# Reshaping a helical minibinder against a bacterial repressor

The target is a bacterial transcriptional repressor, possibly a single domain of it.

Target sequence: MTKPAQTTLRLTPRRQIILEILRERGHLDAYGLLELARRKDPRISLATVYRALAYFRERNLIQGRSFGEGRSHFEVHDAGTGAHAHFVCTRCGKVREVKGKFIRDMEALAQRERFRVTGAHLDLFGLCGDCAAR

Starting binder: DKEERKMYKDIKKAQAKQIEELGELIKTLGNSSSNPKKLEELIELFFRFVESEDFDEIDELEEQINELYEELKK

This is the structural model for those sequences.
Amino acid sequence: MTKPAQTTLRLTPRRQIILEILRERGHLDAYGLLELARRKDPRISLATVYRALAYFRERNLIQGRSFGEGRSHFEVHDAGTGAHAHFVCTRCGKVREVKGKFIRDMEALAQRERFRVTGAHLDLFGLCGDCAAR
Amino acid sequence: DKEERKMYKDIKKAQAKQIEELGELIKTLGNSSSNPKKLEELIELFFRFVESEDFDEIDELEEQINELYEELKK
């Protein structure tokens, strides 16, 4: 039962596909990942996706969390530790990270109240543009 | 921590389903294949895939299994 030191990241072709998708799309659950990954390699299975996600999570390259009623969603772990906002489509399940003046205003308010923010999550549930257009 | 347990549960469920599906594909292929040496190699790869606990090895074996299966299927 040996655990080798993690001195290098080993990116198989399938792991590269999955990581690339996560970097491009931000937030996806495993099924959304599978759908997109199969466009590049049709033989990718759901098990392969989950194994790759576990590999990246063990190495702190991604993070996962559940949103309300849904499956876990995954995103590339950024270096920042500040507040995050997410738009969650309740019809298709798409999740998009949102940053901007709204978040900066909340952090500024916390600082004025002498409260040191070490993390925050705000989920906004609704319909994405595609789902709302009809 | 709860997210870790959920993830491992999802992995195990997906892996078990994949093993079941591959096993049935190989069994069906064995009933019609005329290449017993290559079929034996495929079966050996499958058993290693089932027994492995190393995700790197599992992913490599999956690729080898898929390649050999398509060769035998033609």

All structures and binding effects here are model predictions, not experimental findings.

## Helices 1 and 3

With Glu4→Arg, Lys9→Ala and Asn66→Ser in place in the binder, predicted binding rose, and this first step supplied the new incumbent. On helix 3, Asn66 had rested against the target's Arg43, whereas Ser66 hydrogen-bonded to its Arg14. The binder's Glu63 also engaged the target's Pro13 and Arg14 backbone. On helix 1, position 4 only grazed the target and position 9 made no lasting contact, so the helix 3 changes seem the likelier explanation.

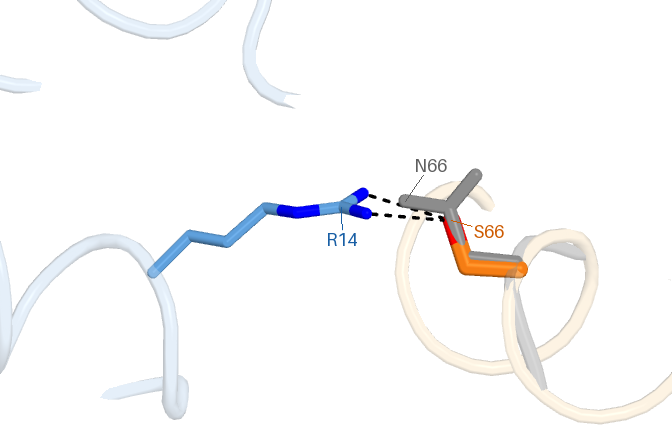
Asn66→Ser beside the target's Arg14, with the old side chain gray, the new one orange and the target blue. Dashes in these pictures mark polar contacts in a single prediction; the description keeps to bonds found in a majority of the models.

Asp10→Leu and Glu62→Asp improved predicted binding in step 2, and both were carried forward. Leu10 lay against the target's Tyr50 as Asp10 had, but a hydrocarbon side chain probably suits that ring better. The shorter Asp62 kept the salt bridges to the target's Arg14 and Arg51 and the hydrogen bond to Thr48, adding a backbone hydrogen bond to Arg14.

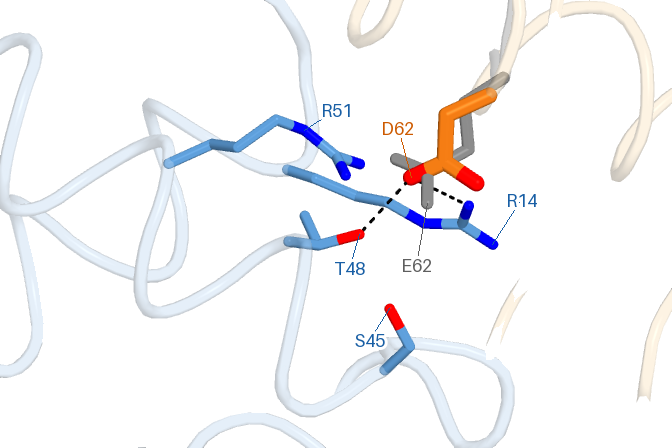
Glu62→Asp among the target's Arg14, Ser45, Thr48 and Arg51.

## The N-terminus and neighboring helices

Step 3, Asp1→Ser, Phe47→Ala and Leu72→Ile, had no appreciable effect on expected affinity, and the incumbent stayed. These binder positions, at the N-terminus and on helices 2 and 3, had no persistent contact with the target before or after.

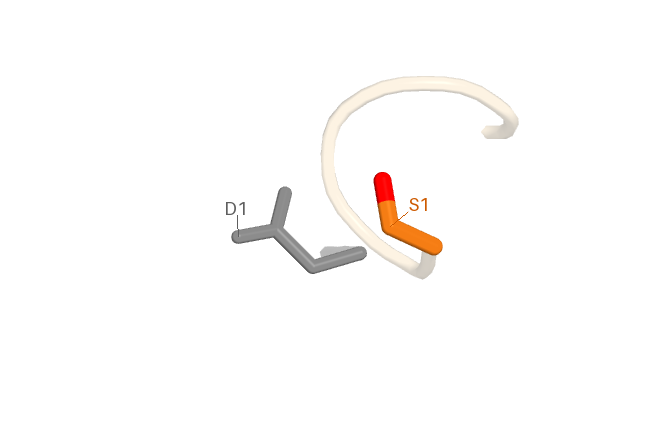
Asp1→Ser, with no target residue near enough to draw.

With Glu3→Thr and Phe55→Asn in step 4, predicted binding fell sharply. Glu3 had only brushed the target's Arg57, Ser66 and Ser72, while Phe55 had leaned on its Arg51. Losing an aromatic ring beside arginine could be costly, but the variant could not be placed reliably, leaving the cause uncertain.

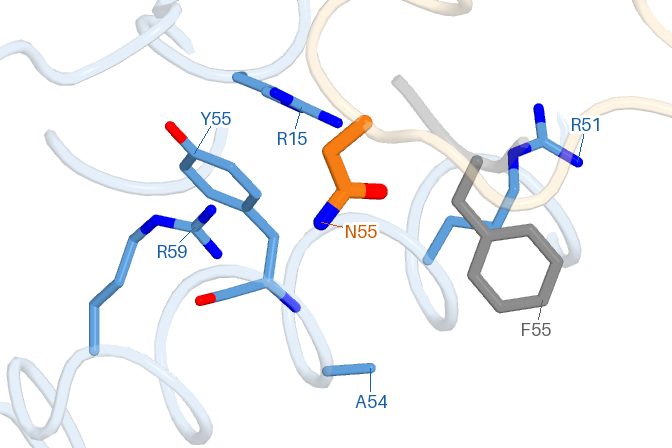
Phe55→Asn, overlaid on the incumbent's pose near the target's Arg15, Arg51, Ala54 and Tyr55.

## Along the target's arginines

Glu63→Met and Tyr69→Glu weakened predicted binding in step 5. Met63 still touched the target's Pro13 and Arg14, but lost Glu63's contact with Thr12 and its hydrogen bond to the Arg14 backbone. Glu69 kept tyrosine's contact with the target's Arg43 and added a salt bridge, apparently too little compensation.

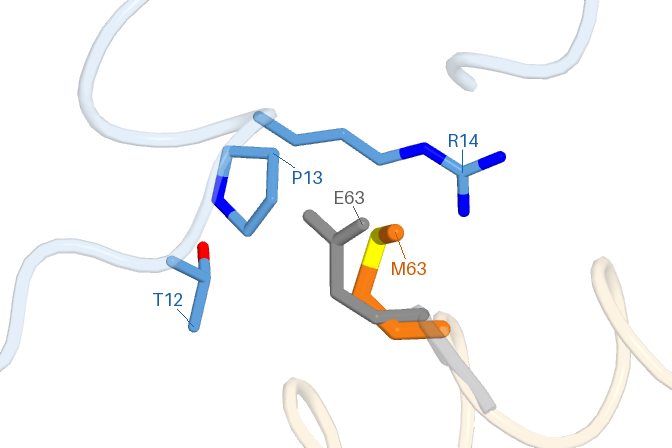
Glu63→Met beside the target's Thr12, Pro13 and Arg14.

The expected effect of step 6, Asp1→Ser, Ile11→Val and Asp56→Asn, was negligible, so none was kept. Ser1 remained out of contact, and Val11 reached the target's Tyr50 and Arg51 just as isoleucine had. Asn56 gave up salt bridges to the target's Arg10 and Arg15, yet still touched the former and hydrogen-bonded to the latter. Charge at binder position 56 therefore looked dispensable.

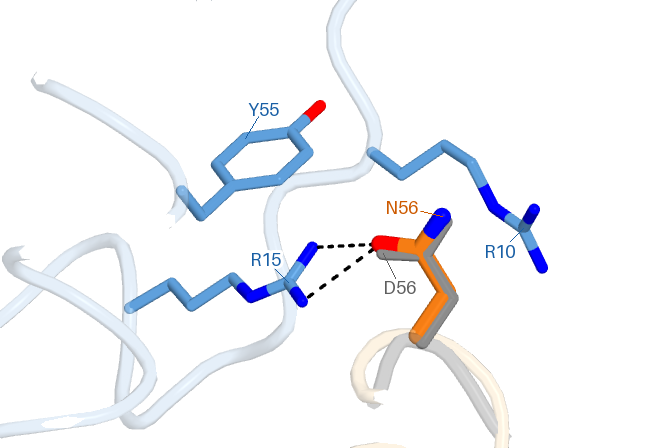
Asp56→Asn near the target's Arg10, Arg15 and Tyr55.

With Lys2→Ile, Glu3→Thr and Phe55→Asn in step 7, modelled binding dropped steeply, and no dependable complex emerged. Lys2 had not engaged the target, and replacing it did not rescue the pair from step 4. The roles of Thr3 and Asn55 remained entangled.

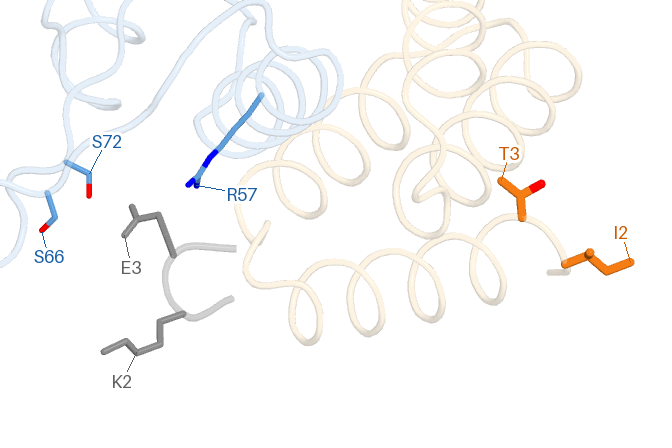
Glu3→Thr and Lys2→Ile, overlaid on the incumbent's pose near the target's Arg57, Ser66 and Ser72.

Leu10→Val, Glu60→Asn and Glu70→Gln lowered predicted affinity in step 8. Val10 still met the target's Tyr50, but the neutral amides gave up the salt bridges from Glu60 to the target's Arg10 and from Glu70 to its Arg43, leaving only glancing contacts. Lost charge pairing is a plausible cause, though the smaller valine may have contributed.

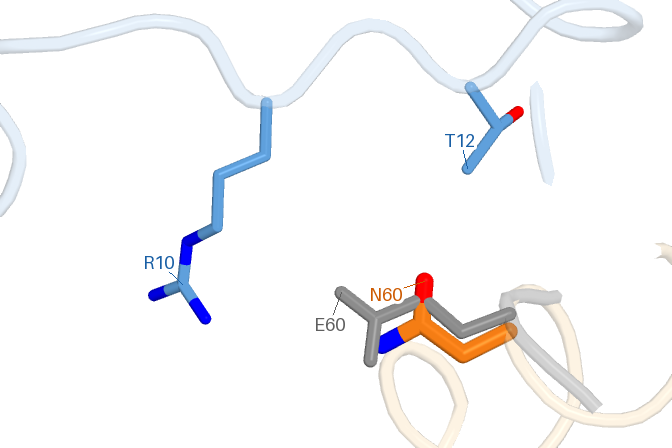
Glu60→Asn beside the target's Arg10 and Thr12.

For Phe47→Lys and Asp62→Glu in step 9, the predicted effect on affinity was minimal, and the incumbent stood. Position 47 again stayed clear of the target. Glu62 lacked the backbone hydrogen bond but retained the links to the target's Arg14, Thr48 and Arg51. Either acid seemed to serve, which suggests that Leu10 drove the gain in step 2.

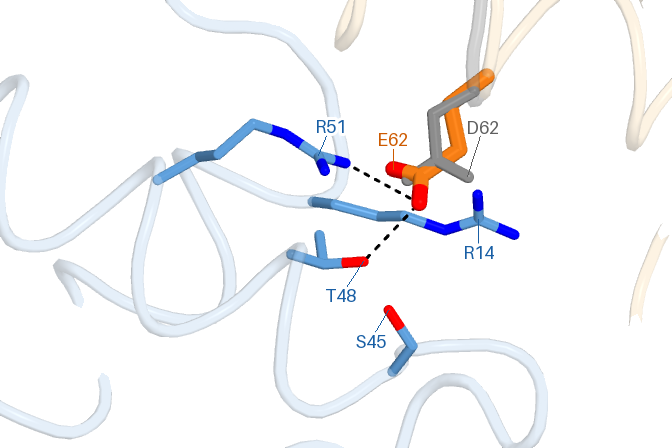
Asp62→Glu among the target's Arg14, Ser45, Thr48 and Arg51.

With Arg4→His, Asp59→Glu and Tyr69→Arg in step 10, predicted binding fell a long way, and the binder's placement became uncertain. Arg4 had been peripheral, but Asp59 had bridged the target's Arg15 and Arg51, where a longer acid might fit poorly. Arg69 could also have been repelled by the target's Arg43, which Tyr69 had touched.

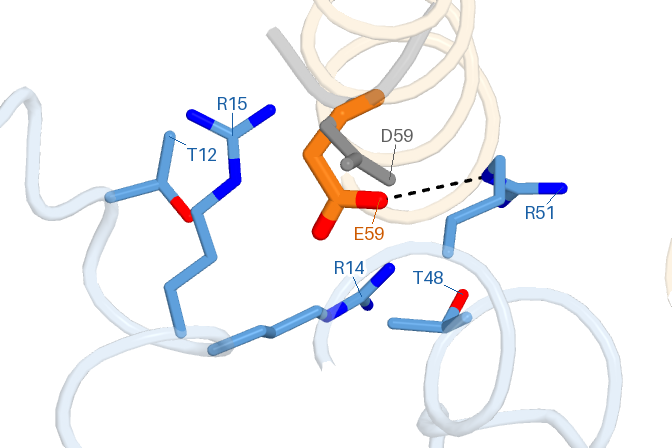
Asp59→Glu among the target's Thr12, Arg14, Arg15, Thr48 and Arg51.

Asp56→Gln and Glu63→Asn weakened modelled binding in step 11. Gln56 made the same contacts as the tolerated Asn56, which points toward position 63. Asn63 reached only the target's Pro13, losing Thr12 and Arg14. Like methionine, it failed to reproduce glutamate's hydrogen bond to the target backbone.

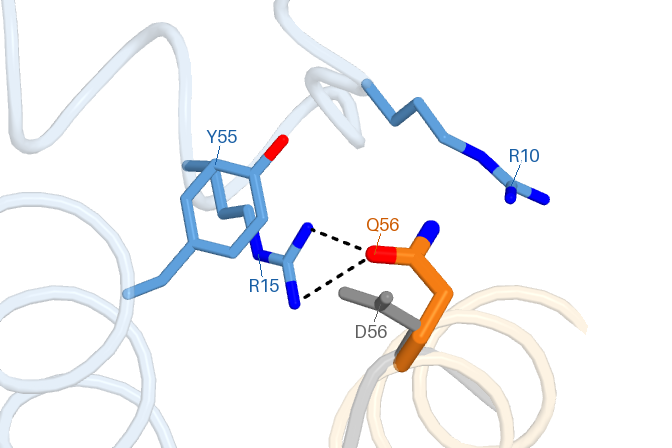
Asp56→Gln near the target's Arg10, Arg15 and Tyr55.

The expected effect of step 12, Phe55→Asn, Asp56→Asn and Asp59→Ser, was strongly detrimental, with no trustworthy binding geometry. Together these substitutions removed the ring beside the target's Arg51 and the acids paired with its Arg10, Arg15 and Arg51. Because Asn56 had been tolerated earlier, positions 55 and 59 are the stronger suspects.

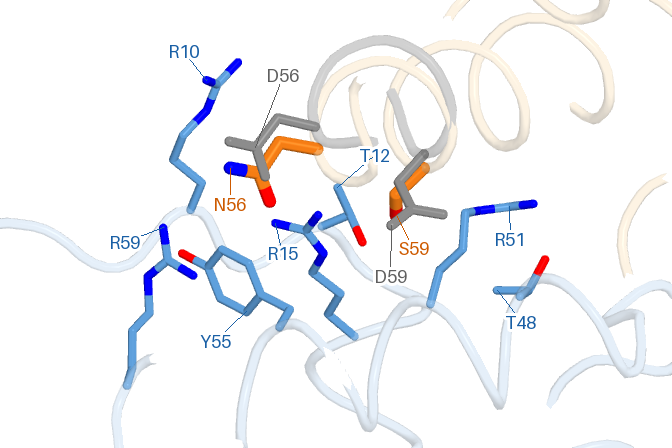
Asp59→Ser and Asp56→Asn, overlaid on the incumbent's pose near the target's Arg10, Arg15 and Arg51.

## Helix 1 and the Tyr50 surface

With Ile11→Val, Val50→Ala and Lys73→Ala in step 13, predicted binding stayed about level, and the incumbent remained. Val11 again preserved the contacts with the target's Tyr50 and Arg51, while binder position 50 lay outside the interface. Ala73 removed a positive charge near the target's Arg43 without evident benefit.

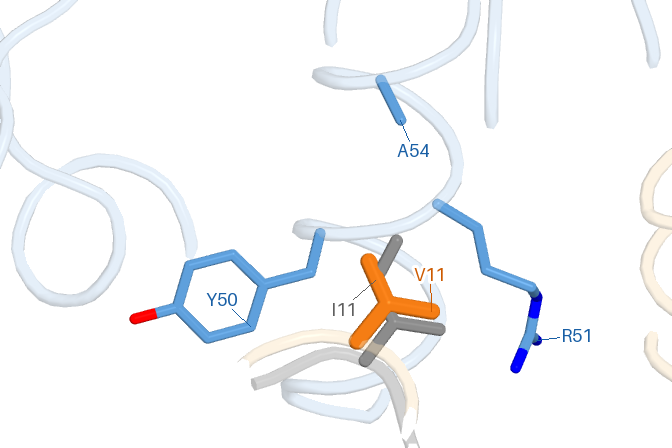
Ile11→Val beside the target's Tyr50, Arg51 and Ala54.

Arg4→Glu, Met7→Lys and Leu10→Gly greatly weakened predicted binding in step 14, leaving no credible docked structure. Glu4 simply restored a starting residue. Met7, however, had nestled against the target's Tyr50 and Phe74, with Leu10 also covering Tyr50. Placing a charge there while removing the leucine side chain probably spoiled this hydrophobic patch, and glycine may have loosened the helix.

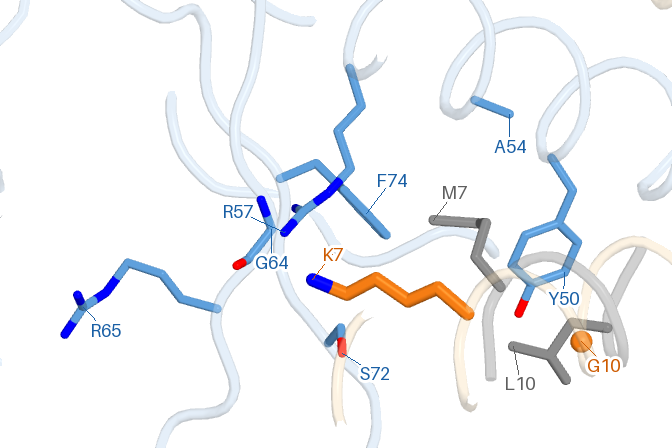
Met7→Lys and Leu10→Gly near the target's Tyr50, Ala54 and Phe74.

For Arg4→Met and Gln18→Lys in step 15, the predicted loss of affinity was large. Met4 gained contacts with the target's Ala54, Arg57 and Glu58. Lys18 still touched its Ser45, but lost Gln18's contact with Ala47 and its hydrogen bonds to Ser45 and Arg51. Glutamine can accept a hydrogen bond from arginine, whereas lysine brings a like charge, a likely reason for the decline.

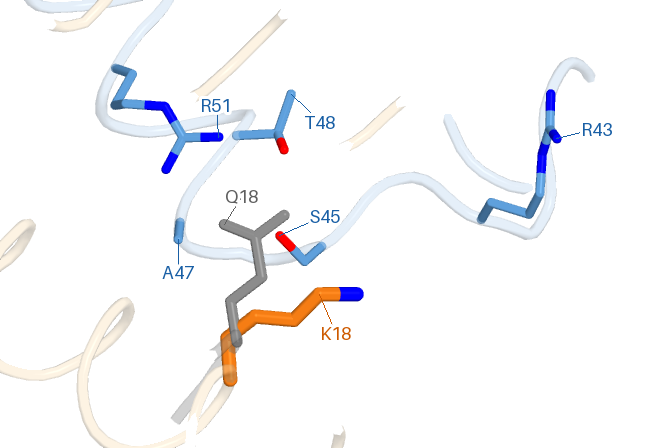
Gln18→Lys among the target's Arg43, Ser45, Ala47, Thr48 and Arg51.

With Ala14→Ser, Gln15→Met and Phe55→Gly in step 16, predicted binding held roughly steady, and none was adopted. Ser14 kept alanine's contacts with the target's Leu46 and Ala47. Met15 traded a hydrogen bond to the target's Arg51 for close contact with Arg51 and Ala47, while Gly55 left Arg51 and hydrogen-bonded through its backbone to Arg15. Phenylalanine was thus not essential in this combination, so ring loss alone may not explain the Asn55 results.

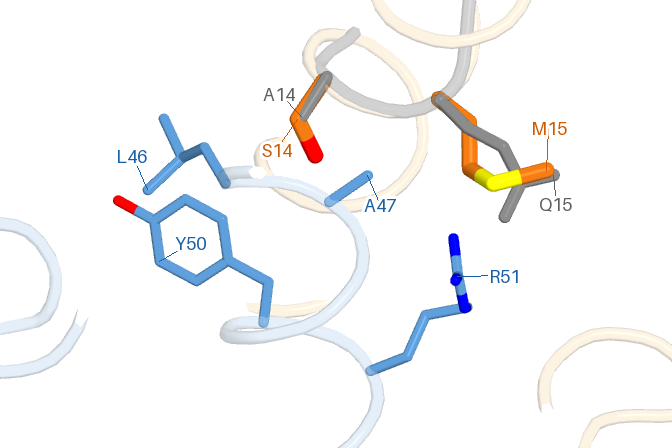
Ala14→Ser and Gln15→Met beside the target's Leu46, Ala47, Tyr50 and Arg51.

## The whole interface

The best design was the incumbent from step 2, carrying Glu4→Arg, Lys9→Ala, Asp10→Leu, Glu62→Asp and Asn66→Ser. It was predicted to bind far better than the starting binder, through a confidently modelled interface.

Final binder: DKERRKMYALIKKAQAKQIEELGELIKTLGNSSSNPKKLEELIELFFRFVESEDFDEIDELDEQISELYEELKK

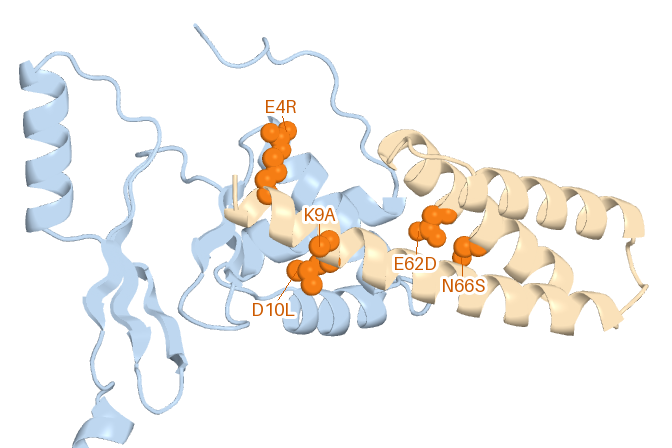
The final complex, with the target pale blue, the binder pale orange and the substituted side chains as orange spheres.

On binder helix 1, the predictions favor hydrophobic side chains around the target's Tyr50 and Phe74: Met7, Leu10, and isoleucine or valine at 11. They also favor a small residue at 14 and Gln18 hydrogen-bonding to the target's Ser45 and Arg51.

On helix 3, they favor acids facing the target's arginines: Asp59 between Arg15 and Arg51, either acid at 62 between Arg14 and Arg51, and Glu63 against the Arg14 backbone. Glu60, Ser66 and Glu70 appear worth keeping, while position 56 accepts asparagine.

The substitutions to avoid, each seen only alongside others, are lysine at 7 or 18, glycine at 10, arginine at 69, replacements for Asp59 or Glu63, and asparagine at 55, particularly with threonine at 3.